# Reading a minibinder interface on a Halobacillus thioredoxin

A cysteine, the first of the CxxC motif typical of thioredoxins, sits in a loop at the binding site of our target, a thioredoxin family protein from Halobacillus. An 87-residue minibinder faces this site with its second and third helices.

Target sequence: MSEVILYVKDNCGLCEEVKDLLSLFEVQVVLVDIESDPALLEKYMLEIPVLKIGEEELDYRKIDYFELMKRLQ

Starting binder: SSEERRLVAELARAGGRYVEMAARLAREPDAEPESFNELMDEFRDIVAEALSRISSPRLYQEAWNIYIAASRAIRRLKMLVLARKAQ

Predicted structure:
Amino acid sequence: MSEVILYVKDNCGLCEEVKDLLSLFEVQVVLVDIESDPALLEKYMLEIPVLKIGEEELDYRKIDYFELMKRLQ
Amino acid sequence: SSEERRLVAELARAGGRYVEMAARLAREPDAEPESFNELMDEFRDIVAEALSRISSPRLYQEAWNIYIAASRAIRRLKMLVLARKAQ
């Protein structure tokens, strides 16, 4: 089972949409709240949701069903 | 502050303009999904500038909500174009 990291924060409708999309795939999603770490907040505040698959990161603009099919199958 | 309220009002208007540009783009039969990424990038840069100048937590949250709402609208239009191309 693949494991992926999703950087998120509260009050983020984009983040909820990506969580819903990821539920269509057989992956274990580790949610990381960027508000838990000032360095994460600085890095990701205007990029979230950010999906990390191995060393690759996809931001909210790039996360869609077809891109996930390419990487998670 | 009144300057921060003005920044938020300007941000809301910019969000509306970017959503409208995206809506017009989505009506084009040859719309490219990547063009929506460009619109989202441009608006994000406007938002980043505004947020750097807002210290009021309430106004910061309002600016964030505007950013998220406009970005969702543009992304949804991108998804419609992707779905249309897949048909």
């Amino acid at each position: 089972m693949s494991e992926v990291i999703l950087y998120v924060k509260d009050n983020c409708g984009l983040c909820e949409e990506v969580k819903d999309l990821l539920s269509l795939f057989e992956v274990q999603v580790v949610l990381v709240d960027i508000e838990s770490d000032p360095a994460l907040l600085e890095k990701y505040m205007l990029e979230i949701p950010v999906l990390k698959i191995g060393e690759e990161e996809l931001d909210y603009r790039k996360i869609d069903y077809f891109e996930l099919m390419k990487r998670l199958q | 502050s009144s300057e921060e309220r003005r920044l938020v009002a300007e941000l809301a208007r910019a969000g509306g303009r970017y959503v409208e540009m995206a809506a017009r783009l989505a009506r084009e039969p040859d719309a490219e999904p990547e063009s929506f990424n460009e619109l989202m990038d441009e608006f994000r840069d406007i938002v980043a500038e505004a947020l750097s100048r807002i210290s009021s937590p309430r106004l910061y949250q309002e600016a964030w909500n505007i950013y998220i709402a406009a970005s969702r609208a543009i992304r949804r239009l991108k998804m419609l174009v992707l779905a249309r191309k897949a048909q």

Each variant carries one swap and is compared with the parent, the best design so far. Every structure here, and every gain, loss or lack of change, is estimated by computation rather than measured.

## 1. R75→I

Binder R75, on helix 3, lies against target L14, forms a salt bridge with E17 and hydrogen-bonds to the target backbone at Y60 and I63. With isoleucine there, predicted binding is greatly reduced. The variant cannot be placed reliably on the target, probably because isoleucine can make none of those polar links.

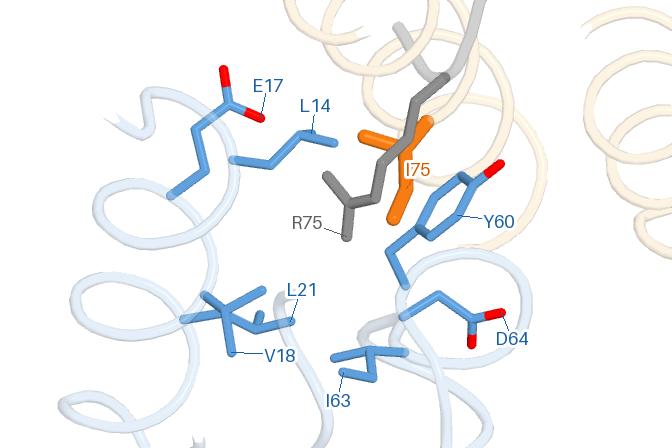
R75→I, with the old side chain gray, the new one orange and target residues, including L14, E17, Y60 and I63, blue. Here and below, any dashes link polar atoms that lie close in one sampled model; the text follows the consensus of the predictions, so the two can differ.

## 2. W64→F

Binder W64, on helix 3, touches target K9, M45, L46 and I48 and hydrogen-bonds to the backbone of N11. Phenylalanine is computed to be unfavorable. Its bound arrangement is uncertain, so contacts cannot explain the loss, but aromatic character alone seems insufficient.

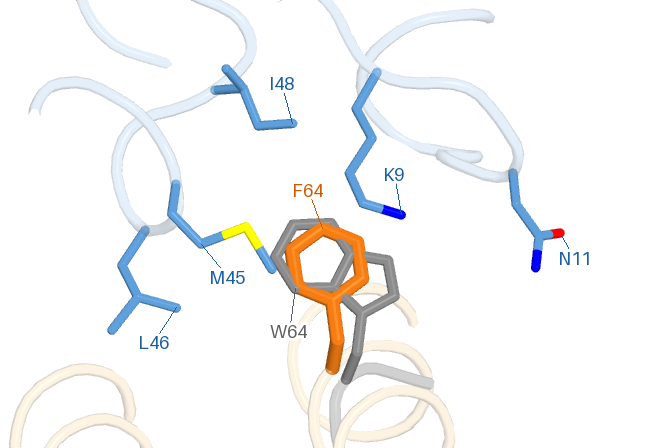
W64→F among target K9, N11, M45, L46 and I48.

## 3. R75→S

Serine now replaces the binder arginine that links target E17 to the backbone of target Y60 and I63. This variant ranks far lower, and no dependable complex emerges. Serine is polar but short and uncharged. Taken with isoleucine, it suggests that the position needs arginine's reach, charge and hydrogen-bond donors.

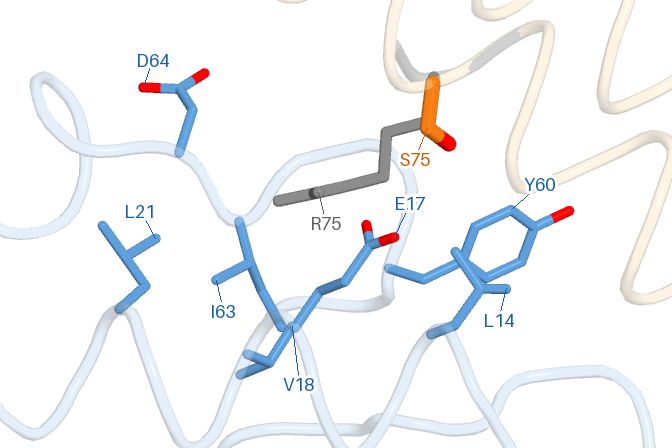
R75→S laid onto the parent's pose, near target L14, E17, Y60 and I63.

## 4. R72→M

Binder R72, on helix 3, rests on the target helix at G13, L14 and E17, forming a salt bridge with the last. Methionine is predicted to be very helpful, and this variant becomes the parent.

M72 covers the same residues without the salt bridge. Binder N65 gains a hydrogen bond to target N11, and binder I68 settles against target L14. A flexible, nonpolar side chain likely suits the glycine and leucine surface better, especially as binder R75 already offers E17 a charged partner.

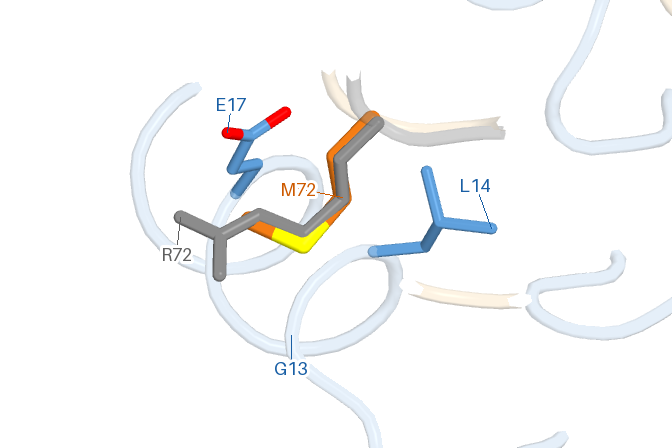
R72→M beside target G13, L14 and E17.

## 5. Y67→H

Binder Y67, on helix 3, leans on target L46 and hydrogen-bonds to its backbone. Predicted binding is improved with histidine, and the swap is carried forward. H67 meets target Y60 instead, binder R44 gains a salt bridge with target D59, and the binder's own Y60 loses its packing against target M45. The smaller ring may let the helices seat more comfortably.

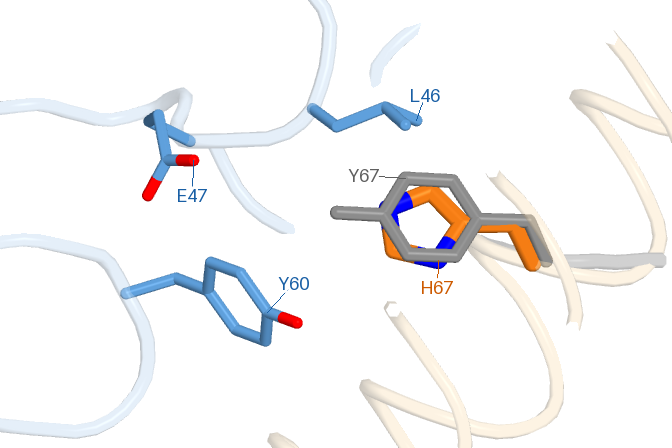
Y67→H with target L46, E47 and Y60.

## 6. R44→Y

On helix 2, binder R44 touches target L46 and forms salt bridges with E47 and D59, close to the like-charged R61. The tyrosine variant ranks lower. Its ring contacts target L46, E47 and R61 and it hydrogen-bonds to E47, while binder N37 loses contact with R61. The rigid ring may be awkward to accommodate between these loops.

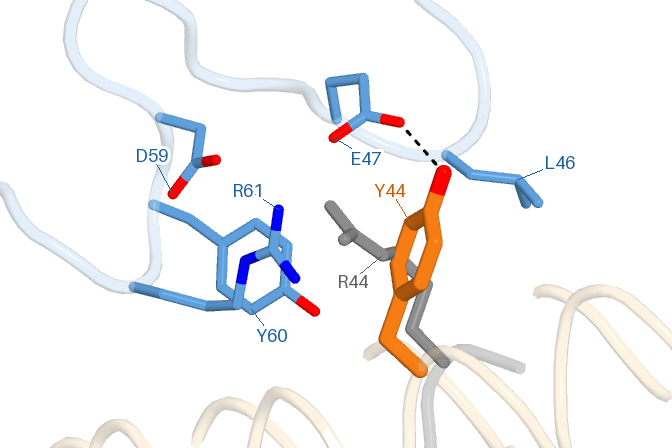
R44→Y among target L46, E47, D59, Y60 and R61.

## 7. R44→E

Glutamate reverses the charge of binder R44, which sits between the target's acidic E47 and D59 and its basic R61. The swap is predicted to be harmful. E44 pairs with R61 and hydrogen-bonds to target Y60, but brings negative charge near E47. Binder W64 trades its contact with target L46 for a backbone hydrogen bond to M45, and binder R75 loses its bridge to E17. Repulsion and these wider shifts probably outweigh the new pairing.

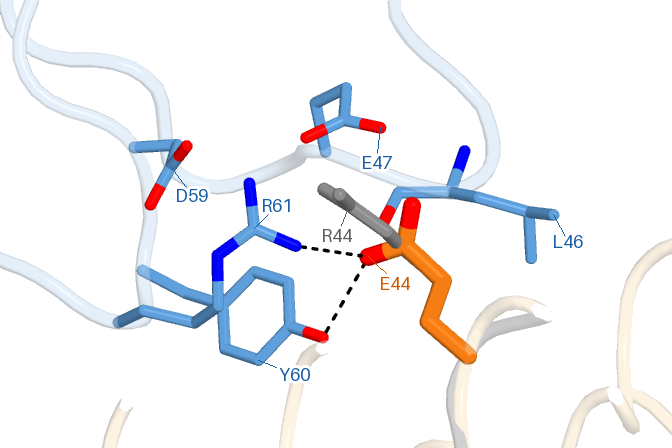
R44→E among target L46, E47, D59, Y60 and R61.

## 8. D41→T

Binder D41, on helix 2, forms a salt bridge with target R61. Threonine is computed to be favorable and joins M72 and H67 in the parent. T41 holds R61 through a hydrogen bond, and binder R44 is no longer close to that positive charge, though it also gives up target D59. Relief of this repulsion may more than repay the lost salt bridges.

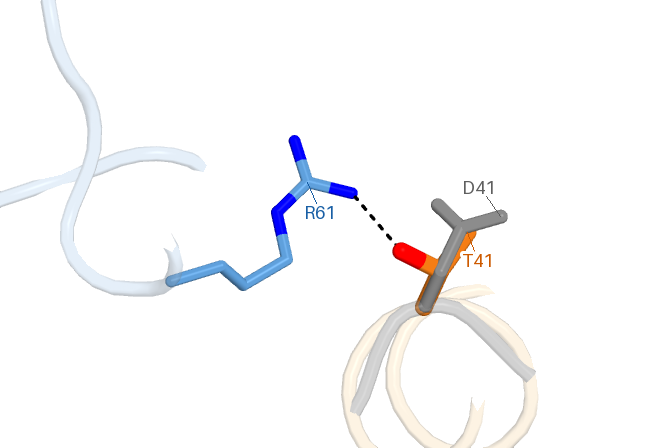
D41→T next to target R61.

## 9. Y60→R

The binder's Y60, on helix 3, only grazes target M45. With arginine, predicted binding is essentially unchanged, and the parent stays. The new side chain makes equally little contact, which suggests a position at the rim of the interface.

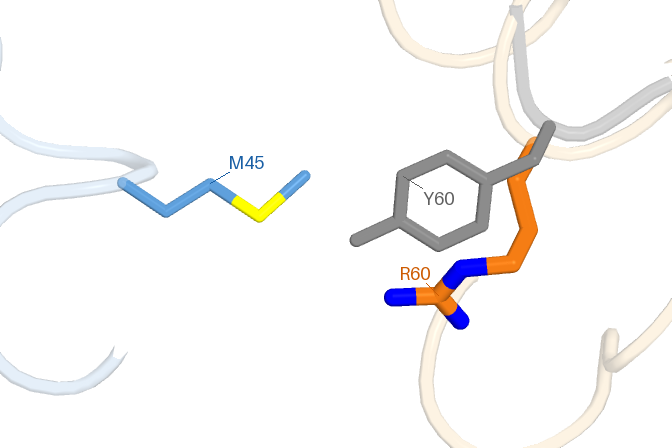
Binder Y60→R near target M45.

## 10. M40→N

Binder M40, on helix 2, lies across target Y60 and R61. Asparagine reduces predicted binding. It still touches both, but binder W64 and N65 lose their hydrogen bonds to target N11, and binder S71 leaves target L14. A shorter, polar side chain may support this region less well, with effects that spread to helix 3.

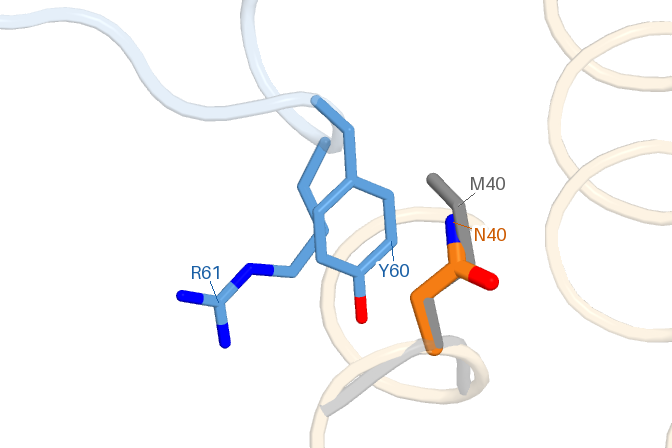
M40→N against target Y60 and R61.

## 11. A73→P

Binder A73, on helix 3, has no lasting contact with the target. Proline is predicted to be harmless, though it is not kept. It too stays clear of the target, while contacts elsewhere shift: binder W64, for example, moves its hydrogen bond from the backbone of target N11 to that of M45. Proline usually strains a helix, and the contacts do not explain this tolerance.

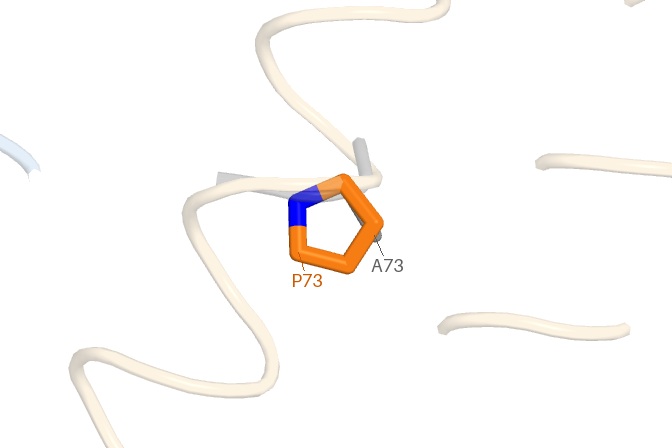
A73→P, with no target residue near enough to draw.

## 12. R44→N

In the current parent, binder R44 touches target L46 and pairs with E47. The asparagine variant ranks about level, so arginine stays. N44 hydrogen-bonds to target Y60 and the backbone of L46. These bonds plausibly make up for the lost contacts without tyrosine's bulk or glutamate's charge, although those swaps had a different parent.

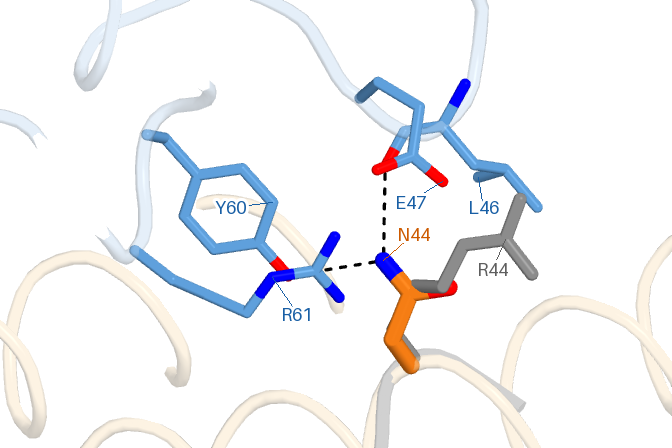
R44→N with target L46, E47, Y60 and R61.

## 13. A86→L

Near the end of helix 3, binder A86 touches target F66. Leucine is computed to be neutral and is not adopted. It meets the same ring, and binder R44 again comes near target R61. The extra nonpolar bulk finds no new partner, which may be why it adds nothing.

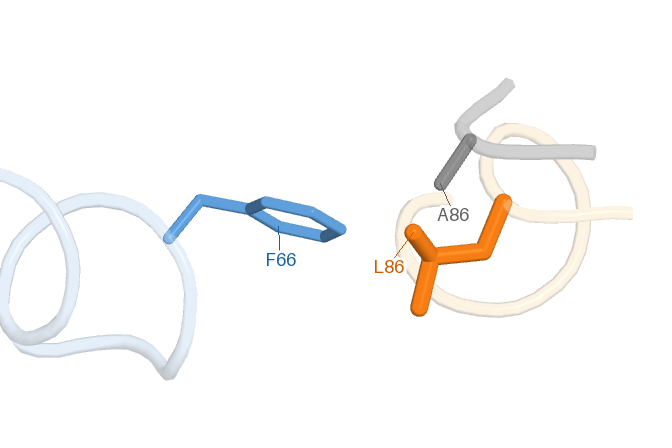
A86→L beside target F66.

## 14. M72→E

Binder M72 covers target G13, L14 and E17. Swapping it for glutamate is computed to be unfavorable. E72 keeps G13 and L14 and hydrogen-bonds to the L14 backbone, but sits near the like-charged E17. The binder also loses its hydrogen bonds to target N11 and the contact between its S71 and L14. Repulsion likely contributes, yet arginine also ranks below methionine, so this patch seems to prefer an uncharged partner.

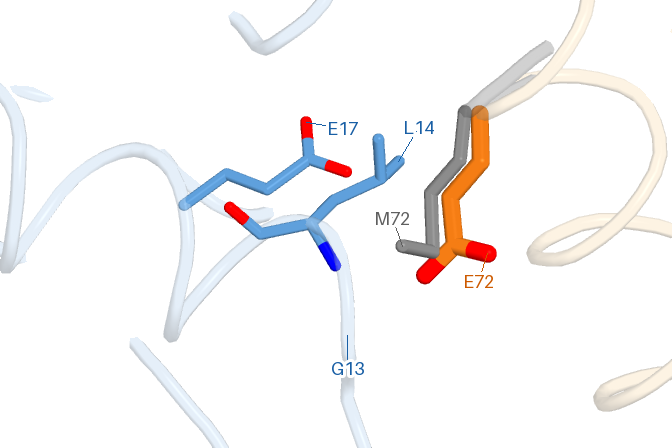
M72→E beside target G13, L14 and E17.

## 15. M79→V

Binder M79, on helix 3, lightly brushes target I63 and D64. Valine leaves predicted binding about the same, and the parent is retained. V79 has no consistent target contact, and binder S71 slips off target L14. Neither contact appears to contribute much.

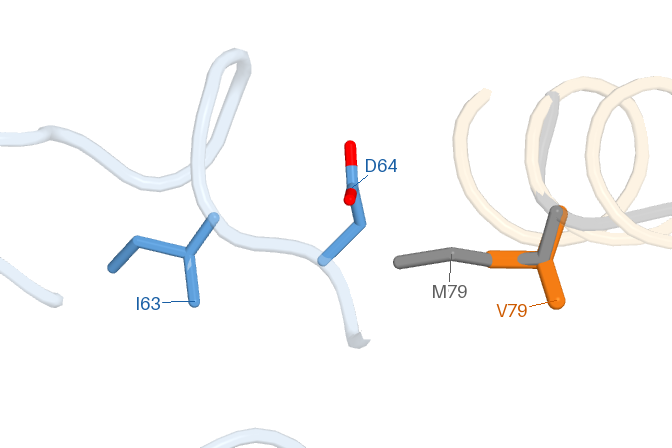
M79→V near target I63 and D64.

## 16. W64→V

Binder W64 now contacts target K9, C12, M45, L46 and I48 and hydrogen-bonds to the N11 backbone. Valine is predicted to be harmless, but is not carried forward. V64 touches only M45. Binder N65 loses target N11 and binder M72 loses target E17, while binder H67 gains a hydrogen bond to the backbone of target L46.

That bond may compensate. The phenylalanine variant had a parent without H67, so the contrast could reflect the surroundings as much as the side chain.

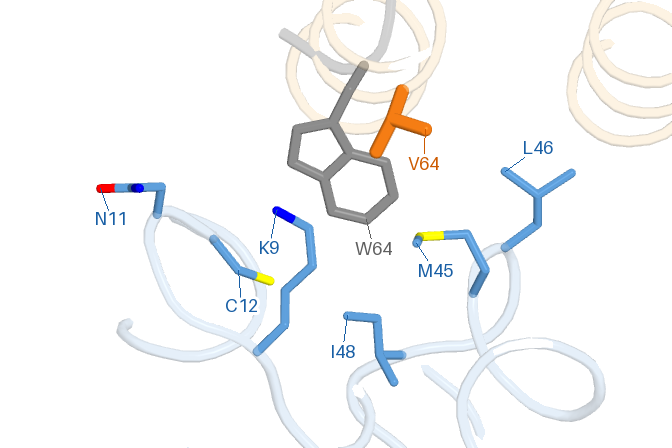
W64→V among target K9, N11, C12, M45, L46 and I48.

## 17. N65→D

Binder N65, on helix 3, hydrogen-bonds to target N11. With aspartate, predicted binding is effectively unchanged, and the parent stands. D65 keeps the bond, presumably because it has a similar shape and can also act as an acceptor.

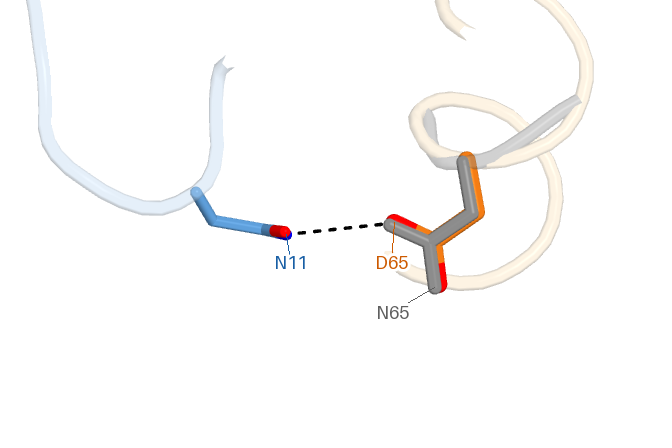
N65→D next to target N11.

## What the target favors

The best design combines R72→M, Y67→H and D41→T. It ranks far higher than the start, and its interface is predicted with confidence.

Final binder: SSEERRLVAELARAGGRYVEMAARLAREPDAEPESFNELMTEFRDIVAEALSRISSPRLYQEAWNIHIAASMAIRRLKMLVLARKAQ

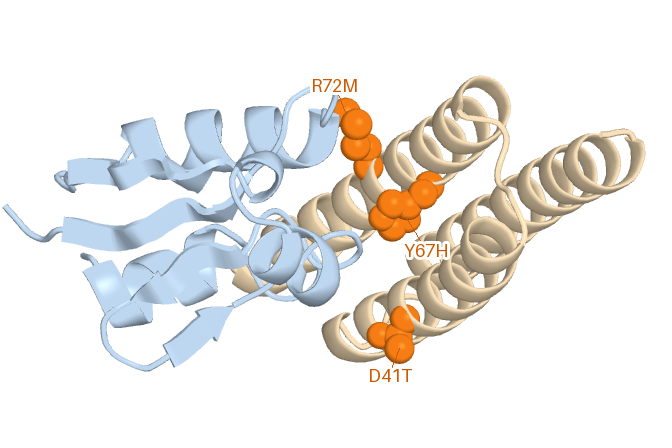
The final complex, with the target pale blue, the binder pale orange and side chains that differ from the start as orange spheres.

The predictions favor arginine at binder position 75, tying target E17 to the backbone of target Y60 and I63. They favor methionine at 72, over target G13 and L14, and at 40, over target Y60 and R61. Histidine is preferred to tyrosine at binder position 67, and neutral threonine to aspartate at 41.

Binder position 44 accepts arginine or asparagine. Tryptophan at 64 makes broad contact, although valine matches it in the final background. Binder positions 60, 65, 73, 79 and 86 each tolerate the one swap tried, without gain.

The predictions argue against shortening binder R75, placing either charge at 72, or using asparagine at 40, tyrosine or glutamate at 44 or, at least in the starting design, phenylalanine at 64. They reward a salt bridge only where the surrounding surface and nearby charges suit it.